# Pairing with a strand beside a helix on a Bet v I/Major latex protein domain

An exposed β-strand offers backbone groups that can hydrogen-bond to water as readily as to another protein. A binder has to replace that water while accommodating the side chains nearby, which at this site were a mixture of hydrophobic, acidic and basic. The target was a Bet v I/Major latex protein domain-containing protein from Solanaceae, and the binder was a 91-residue minibinder. All structures and effects here came from computational prediction, and real binding may differ.

Target sequence: MGLKGKLISQIETKCSGHLLHEHFKSNPHKTSAMAPDKITNFTLHEGQLGKTNSVVSWNYILGGKERHAKQVLHIDDEEKSITFNFKEGYMNELYKSMTLTLTLIAEKNFITWTLVYEKLNENTPEPLDFIEFLIYLIKDLETHHVGK

Starting binder sequence: MSYREVFRKGMSILISKLKGDDTGDIELSPKFSPDDFSEDDFDKDGIDDDNYIRLRVIKNDGSKYIFYIFFDDEEDAKYYAKIIKEILKKQ

The predicted pose of the binder on its target:
Amino acid sequence: MGLKGKLISQIETKCSGHLLHEHFKSNPHKTSAMAPDKITNFTLHEGQLGKTNSVVSWNYILGGKERHAKQVLHIDDEEKSITFNFKEGYMNELYKSMTLTLTLIAEKNFITWTLVYEKLNENTPEPLDFIEFLIYLIKDLETHHVGK
Amino acid sequence: MSYREVFRKGMSILISKLKGDDTGDIELSPKFSPDDFSEDDFDKDGIDDDNYIRLRVIKNDGSKYIFYIFFDDEEDAKYYAKIIKEILKKQ
Repeated sequence: MGLKGKLISQIETKCSGHLLHEHFKSNPHKTSAMAPDKITNFTLHEGQLGKTNSVVSWNYILGGKERHAKQVLHIDDEEKSITFNFKEGYMNELYKSMTLTLTLIAEKNFITWTLVYEKLNENTPEPLDFIEFLIYLIKDLETHHVGK
Repeated sequence: MSYREVFRKGMSILISKLKGDDTGDIELSPKFSPDDFSEDDFDKDGIDDDNYIRLRVIKNDGSKYIFYIFFDDEEDAKYYAKIIKEILKKQ
């Protein structure tokens, strides 16, 4: 098994995928209210929400522990994607690099998480716990948009 | 714990969570079987996408989750597909 890897999760959503894409683009600060067991904080440090080169951070719960991530964002309105480039935090202790992309495939109403990474060494686990976290984050947000 | 044991444990947890109370079916799909989207979606980041495993999860309400794991070579993909099949048989 090499050090570079990719995981993709495609989720057919019960609400409009446009709402979920817009949430992460323009309203990420509202995430903790919708999924408080997963996201405990969001901070915009530099730039503007929904704009490329904005610098953000998240506090999130993974494996029963609060973790931190600082990321630089890239917004591609043509592809309907948001890319989170991990710069600092828990994941940078395990991976030399990690990039997470949320993409809306509007024709199929799919929200897609694409996780691209390079492991720090051969003993670094595949980030299967993180992709599971991301899948169920979408389900929590979906629930708030379909009316519970 | 060996790398292979870590992968097996991680996959068992992921499959268990995906399965939940509301899962209709989980299947390990062939690499090139017809599916819900184009293979072209996997080439744009420069990672070799010829060696992957696909899991389809169909919930009881008909909604679909599609999960892909990419490997550096074909032998890894074949080996880990066998592990995933073993996990699916036990659940």

In the starting model, binder strand 3 paired with the target's first strand through backbone hydrogen bonds, from K64, I66, Y68 and F70 to target E12, Q10, I8 and K6 respectively. Binder helix 1 lay against the target helix bearing L128, E132 and Y136, and a binder loop reached over the target's sheet. Every mutation below was made in the binder, and each trial was compared with the working design, the best one up to that point.

## Strand 3 and the target helix

Trial 1 made F67M, and predicted affinity increased. In the middle of strand 3, the phenylalanine had touched target S9, L128 and I131, whereas methionine kept only I131. The binder also lost contacts from D45 and I47 to target K6, and from Y80 to target M1. A flexible side chain may have fitted between strand and helix more easily than a rigid ring, although the contacts alone did not explain the gain. M67 entered the working design.

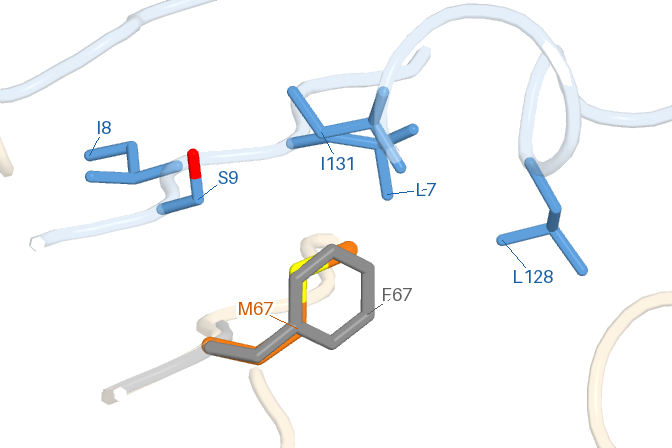
F67M, with the old side chain in gray, the new one in orange, and target L7, I8, S9, L128 and I131 in blue. Throughout, dashed lines are the polar contacts of just the one model drawn; only those that persist from model to model count as bonds in the text.

Trial 2 reversed a charge in helix 1 with K17E, which left predicted affinity about the same. A salt bridge to target E132 gave way to two negative charges close together, but the backbone hydrogen bond to target Y136 survived. Exposed charges are screened by water, which may explain the tolerance. K17 was retained.

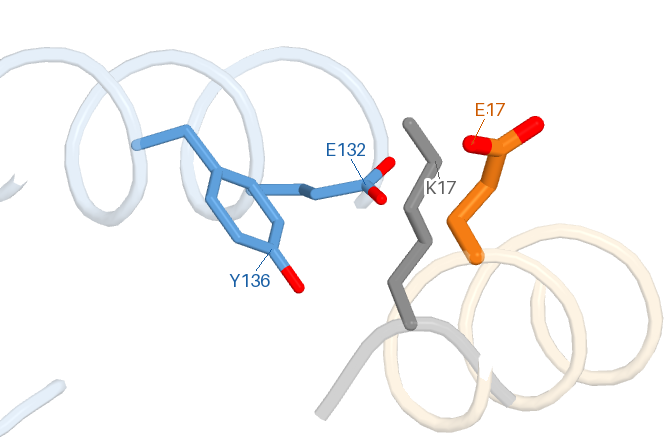
K17E beside target E132 and Y136.

Trial 3 combined I13R, G46D and F70Y and was expected neither to help nor to hurt. In helix 1, R13 made a salt bridge to target E132 that isoleucine could not offer. In the loop, glycine had grazed target K6, and aspartate found no lasting partner. On strand 3, Y70 reproduced phenylalanine's backbone bond to target K6 and its contacts with K6 and I8. The set was not kept.

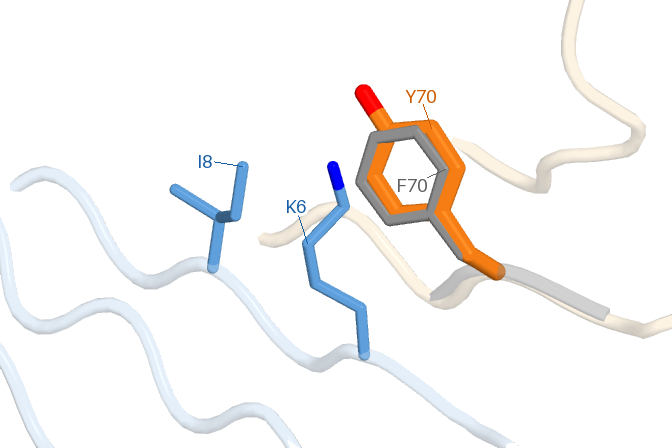
F70Y against target K6 and I8.

With Y65W in trial 4, predicted affinity held steady. Tyrosine on strand 3 had rested against target I11, I135 and K139. Tryptophan kept these and reached Y136, while binder Y80 regained target M1. There was apparently room for a larger ring but little reward for it, and Y65 stayed.

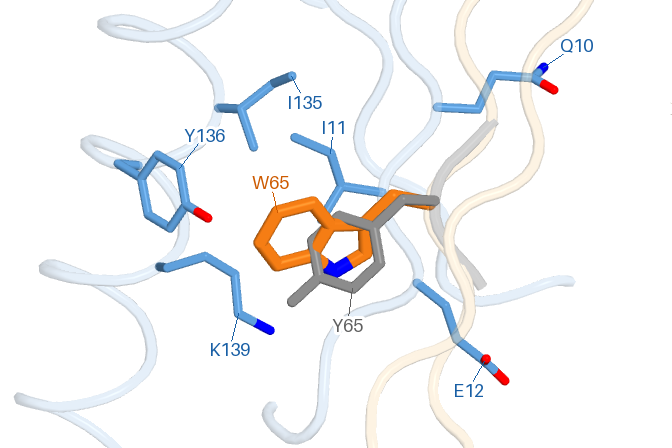
Y65W among target Q10, I11, E12, I135, Y136 and K139.

Trial 5 introduced K17R, F42Y and Y65F, with no appreciable change in predicted affinity. R17 preserved lysine's interactions with target E132 and Y136, and F65 covered the same target residues as tyrosine. In the loop, Y42 lost the contact that phenylalanine had made with target Q10. Together with trial 4, this suggested that position 65 accepted different aromatic rings. None of these mutations was adopted here.

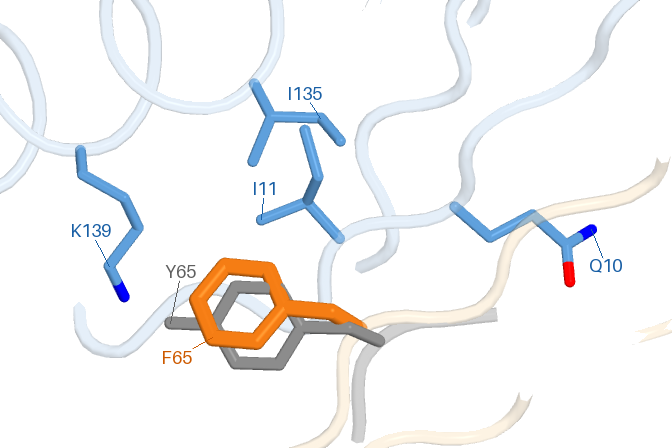
Y65F near target Q10, I11, I135 and K139.

## The start of strand 3 and its surroundings

Trial 6, S63R, was expected to help. Serine at the start of strand 3 had made no persistent contact. Arginine lay along target E12 and K14, hydrogen-bonded to the E12 backbone and formed a salt bridge with target E142. Binder D45 and I47 also recovered their contacts with target K6. Arginine's reach and hydrogen-bonding capacity plausibly outweighed its proximity to the positive target residues K14 and K139, as well as the loss of binder D61's salt bridge to K14. R63 joined the working design.

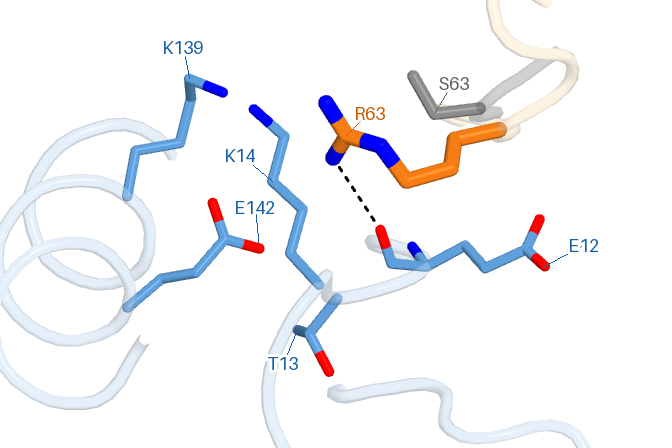
S63R with target E12, T13, K14, K139 and E142.

In trial 7, Y3V and I66F together left predicted affinity essentially unchanged. Near the start of helix 1, valine maintained tyrosine's contact with target M1 and added N123. F66 kept the backbone bond to target Q10 and laid its ring against Q10 and F110, while binder D49 gained a salt bridge to target K6. The extra contacts brought no net benefit, and the pair was set aside.

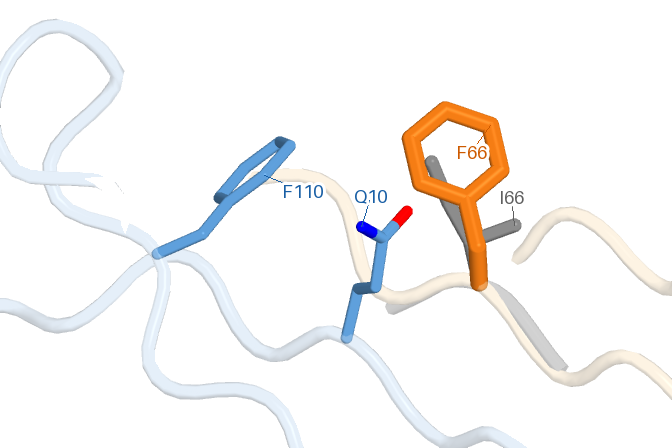
I66F next to target Q10 and F110.

Trial 8 removed a side chain with R63G, and predicted affinity decreased. Glycine only brushed target E12, giving up arginine's hydrogen bond and its salt bridge to E142. Binder K64 lost a hydrogen bond to E12, and D45 and I47 lost target K6 again. The return of the bridge from binder D61 to target K14 and a new bond from binder D72 to the target G2 backbone did not compensate. Glycine's flexibility may also have loosened this end of the strand. R63 remained.

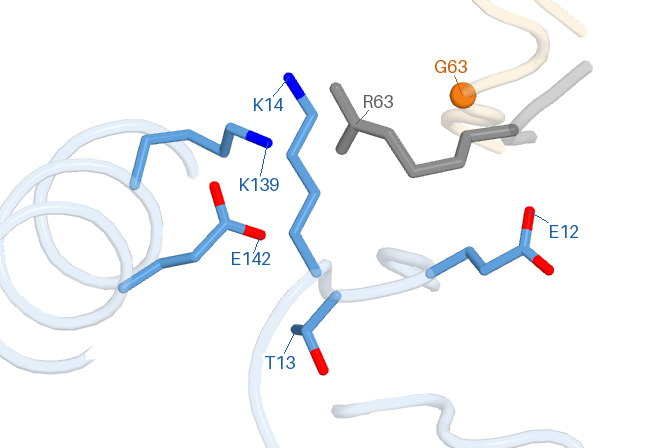
R63G with target E12, T13, K14, K139 and E142.

The combination of F37L, I47M and R63L in trial 9 was expected to hurt. In the loop, L37 made only a glancing contact with target Q10, where phenylalanine had by then had no stable one, and M47 lost isoleucine's contact with target K6. L63, unable to make arginine's polar interactions, sat against target Y136 and K139. The binder shifted on the target, separating binder F7 from target L128 and binder K17 from target Y136. Losing arginine was a plausible contributor, but the mutations could not be judged separately, and all were dropped.

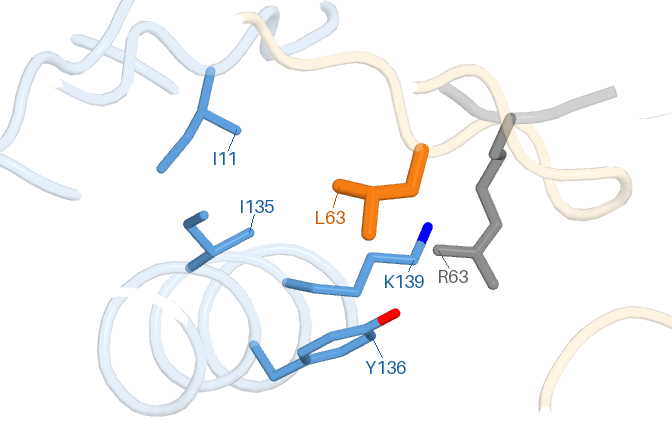
R63L near target I11, I135, Y136 and K139, with the old binder superimposed on the new pose.

Trial 10 made L18S, D41K and R63K, and predicted affinity decreased sharply. Beforehand, L18 in helix 1 had touched target I135, D41 in the loop had lacked a regular partner, and R63 had engaged target E12, K14 and E142. The variant could not be placed reliably on the target, so its contacts could not be interpreted. Removing a hydrophobic side chain, reversing a loop charge or giving up the guanidinium group could each have contributed. The working design stood.

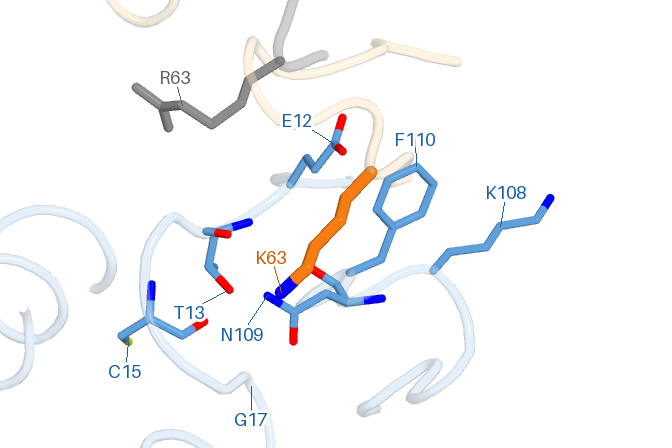
R63K superimposed on the earlier design's pose, with target E12, T13, C15, G17, K108, N109 and F110.

## The paired strand and the end of helix 1

Y68N, in trial 11, was expected to hurt. The backbone bond from this strand 3 position to target I8 persisted, but asparagine lost the contact that the tyrosine ring had made with I8. A short polar side chain probably left this hydrophobic residue poorly covered, suggesting that backbone pairing supplied only part of the position's value. Y68 was kept.

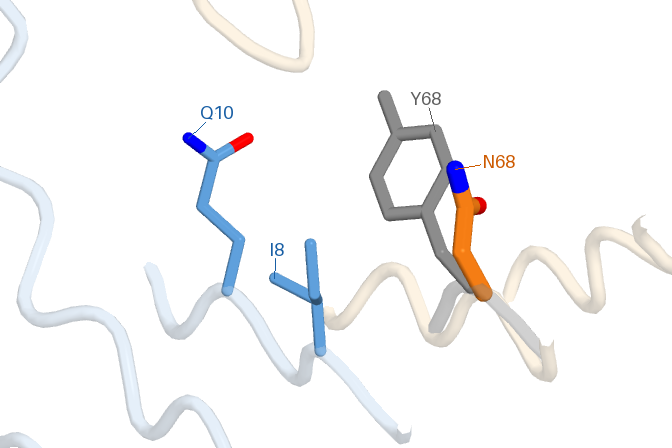
Y68N beside target I8 and Q10.

Trial 12 tested I66F alone, and predicted affinity was about the same. As in trial 7, the ring added contacts with target Q10 and F110 while the backbone bond to Q10 held. Binder D72 also gained a hydrogen bond to the target G2 backbone. Isoleucine, which is well suited to β-strands, appeared sufficient and was left in place.

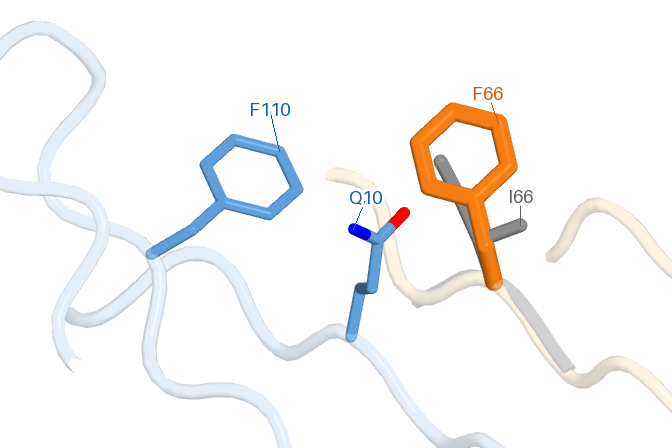
I66F against target Q10 and F110.

Predicted affinity decreased when trial 13 brought together K17E, L18F and F70Y. E17 again replaced the salt bridge to target E132 with like charges, while keeping its interactions with Y136. F18 touched target I135 as leucine had, Y70 matched phenylalanine's contacts, and binder L14 gained target L128. Because K17E and F70Y had appeared in neutral trials, the bulkier residue at 18 was a reasonable suspect, though it was not isolated. The set was discarded.

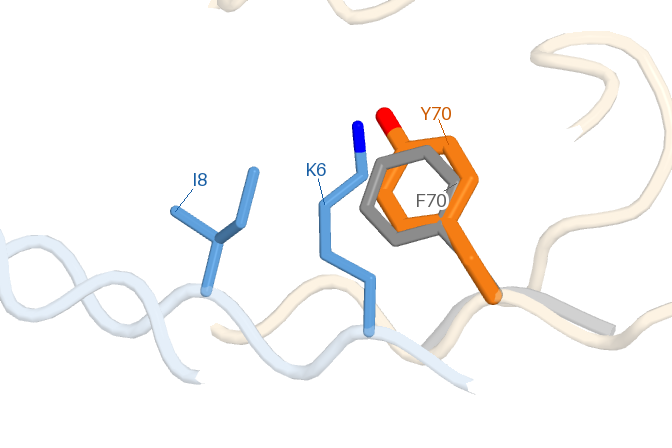
F70Y alongside target K6 and I8.

Trial 14 made the conservative mutation L18I, which was expected to hurt. The residue lost its contact with target I135 and instead made a backbone hydrogen bond to Y136, while binder D72 bonded to the target K4 backbone. Isoleucine branches closer to the backbone than leucine and is less favorable in helices, so shape probably mattered as well as hydrophobicity. L18 stayed.

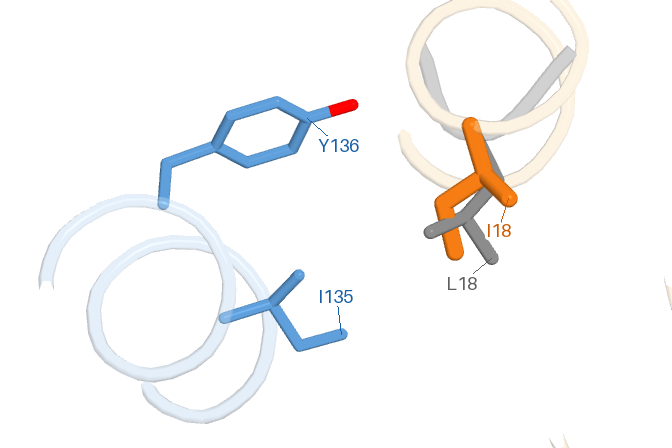
L18I near target I135 and Y136.

With K64P in trial 15, predicted affinity decreased steeply. Lysine's backbone had hydrogen-bonded to target E12, whereas proline only skimmed Q10 and E12. Binder K17 also lost its close contact with target Y136, although D72 gained the bond to target K4. Proline has no amide hydrogen and restricts the backbone, so it most likely broke the pairing at this end of strand 3. It was not carried forward.

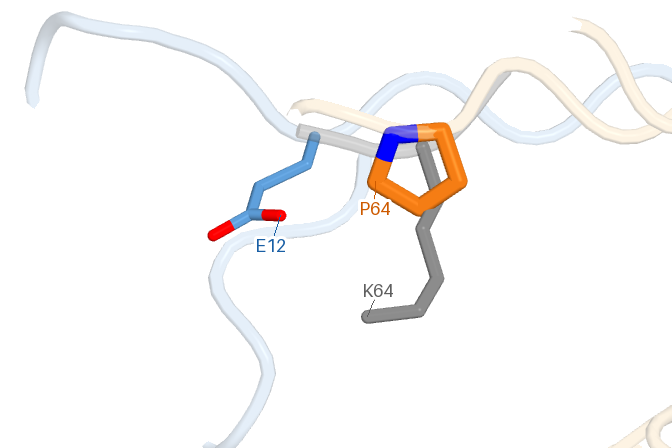
K64P opposite target E12.

## Helix 1 and the loop over the sheet

Trial 16 combined I13R, K17R and F70Y, and predicted affinity increased. Where isoleucine had only grazed target E132, R13 lay against it and formed a salt bridge. R17 kept lysine's interactions with E132 and Y136, despite approaching the positive target K38, and Y70 preserved the contacts with K6 and I8. Binder Y3 also reached target N123, and D72 bonded to the target K4 backbone. Each mutation had appeared in a neutral set before. Arginines converging on E132 offered a plausible explanation, but no single mutation could be credited. All three entered the working design.

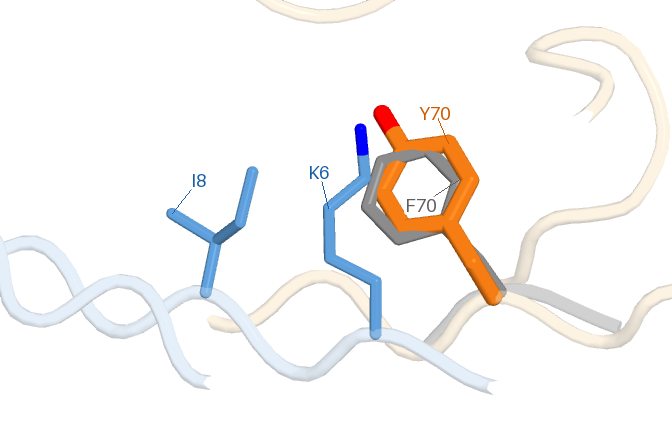
F70Y with target K6 and I8.

Trial 17 paired Y3V with D43W and was expected to help. V3 kept target N123 but released M1. In the loop, aspartate had made no lasting contact, whereas tryptophan settled against target I8. Binder F42 gained target I105, Y70 exchanged target I8 for G5, I47 lost target G5, and R63 lost its salt bridge to target E142. Covering I8 with a large ring was a likely source of the gain, though neither mutation was tested alone. Both were carried forward.

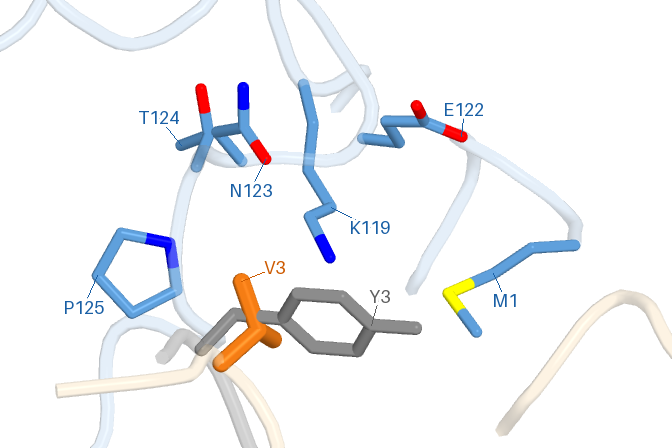
Y3V among target M1, K119, E122, N123, T124 and P125.

In trial 18, D36K with I66F decreased predicted affinity. Neither aspartate nor lysine at loop position 36 held a target contact. F66 added target Q10 to isoleucine's contact with F110, while binder F42 lost target I105 and I47 gained target I8. The charge reversal may have disturbed the loop, or the ring, neutral earlier, may have suited its new surroundings less well. The pair was not kept.

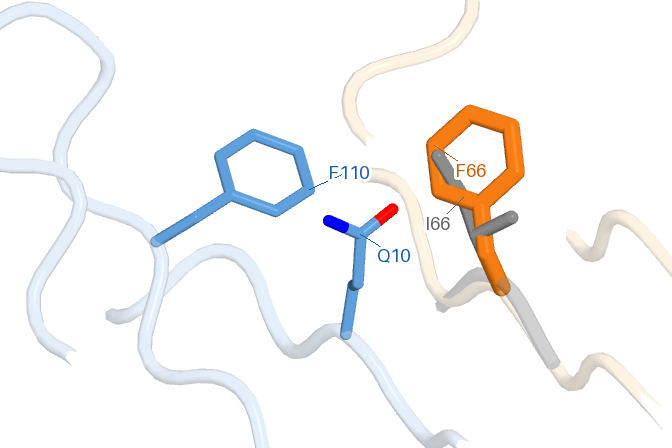
I66F beside target Q10 and F110.

## The complete interface

The best design was the one from trial 17, carrying Y3V, I13R, K17R, D43W, S63R, F67M and F70Y. Its predicted affinity was far higher than that of the starting binder, and its interface was modelled with confidence.

Final binder sequence: MSVREVFRKGMSRLISRLKGDDTGDIELSPKFSPDDFSEDDFWKDGIDDDNYIRLRVIKNDGRKYIMYIYFDDEEDAKYYAKIIKEILKKQ

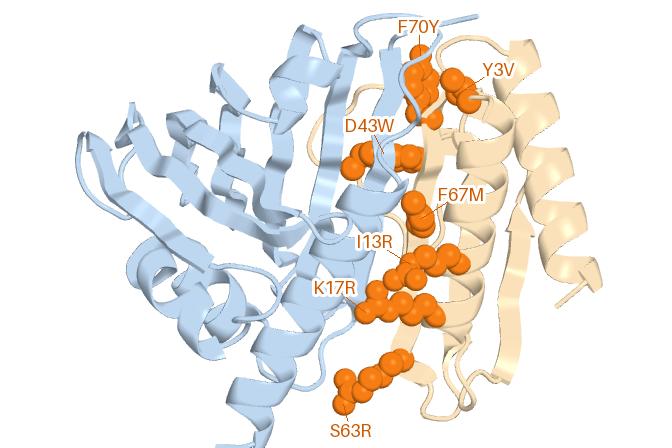
The final complex, with the target in pale blue, the binder in pale orange and the side chains that differ from the start as orange spheres.

## What the predictions favored at this site

The predictions favored continuous backbone pairing from binder positions 64, 66, 68 and 70 to target E12, Q10, I8 and K6. Along that strand they preferred methionine to phenylalanine at 67, facing target I131, and tyrosine to asparagine at 68, covering target I8. Position 65 tolerated different aromatic rings, and isoleucine sufficed at 66. Arginine was the best residue tried at 63, beside target E12 and K14, although its salt bridge to E142 appeared dispensable.

In helix 1, the favored design placed F7 and M11, neither of them varied, against target L128, and kept leucine at 18 near target I135 and Y136. Arginines at 13 and 17 facing target E132, and tryptophan at loop position 43 over target I8, were supported only as parts of combinations.

The predictions argued against proline at 64, glycine at 63, a small polar residue at 68 and β-branching at 18. They also gave little reason to enlarge the side chains at 65 or 66 merely to touch more of the target.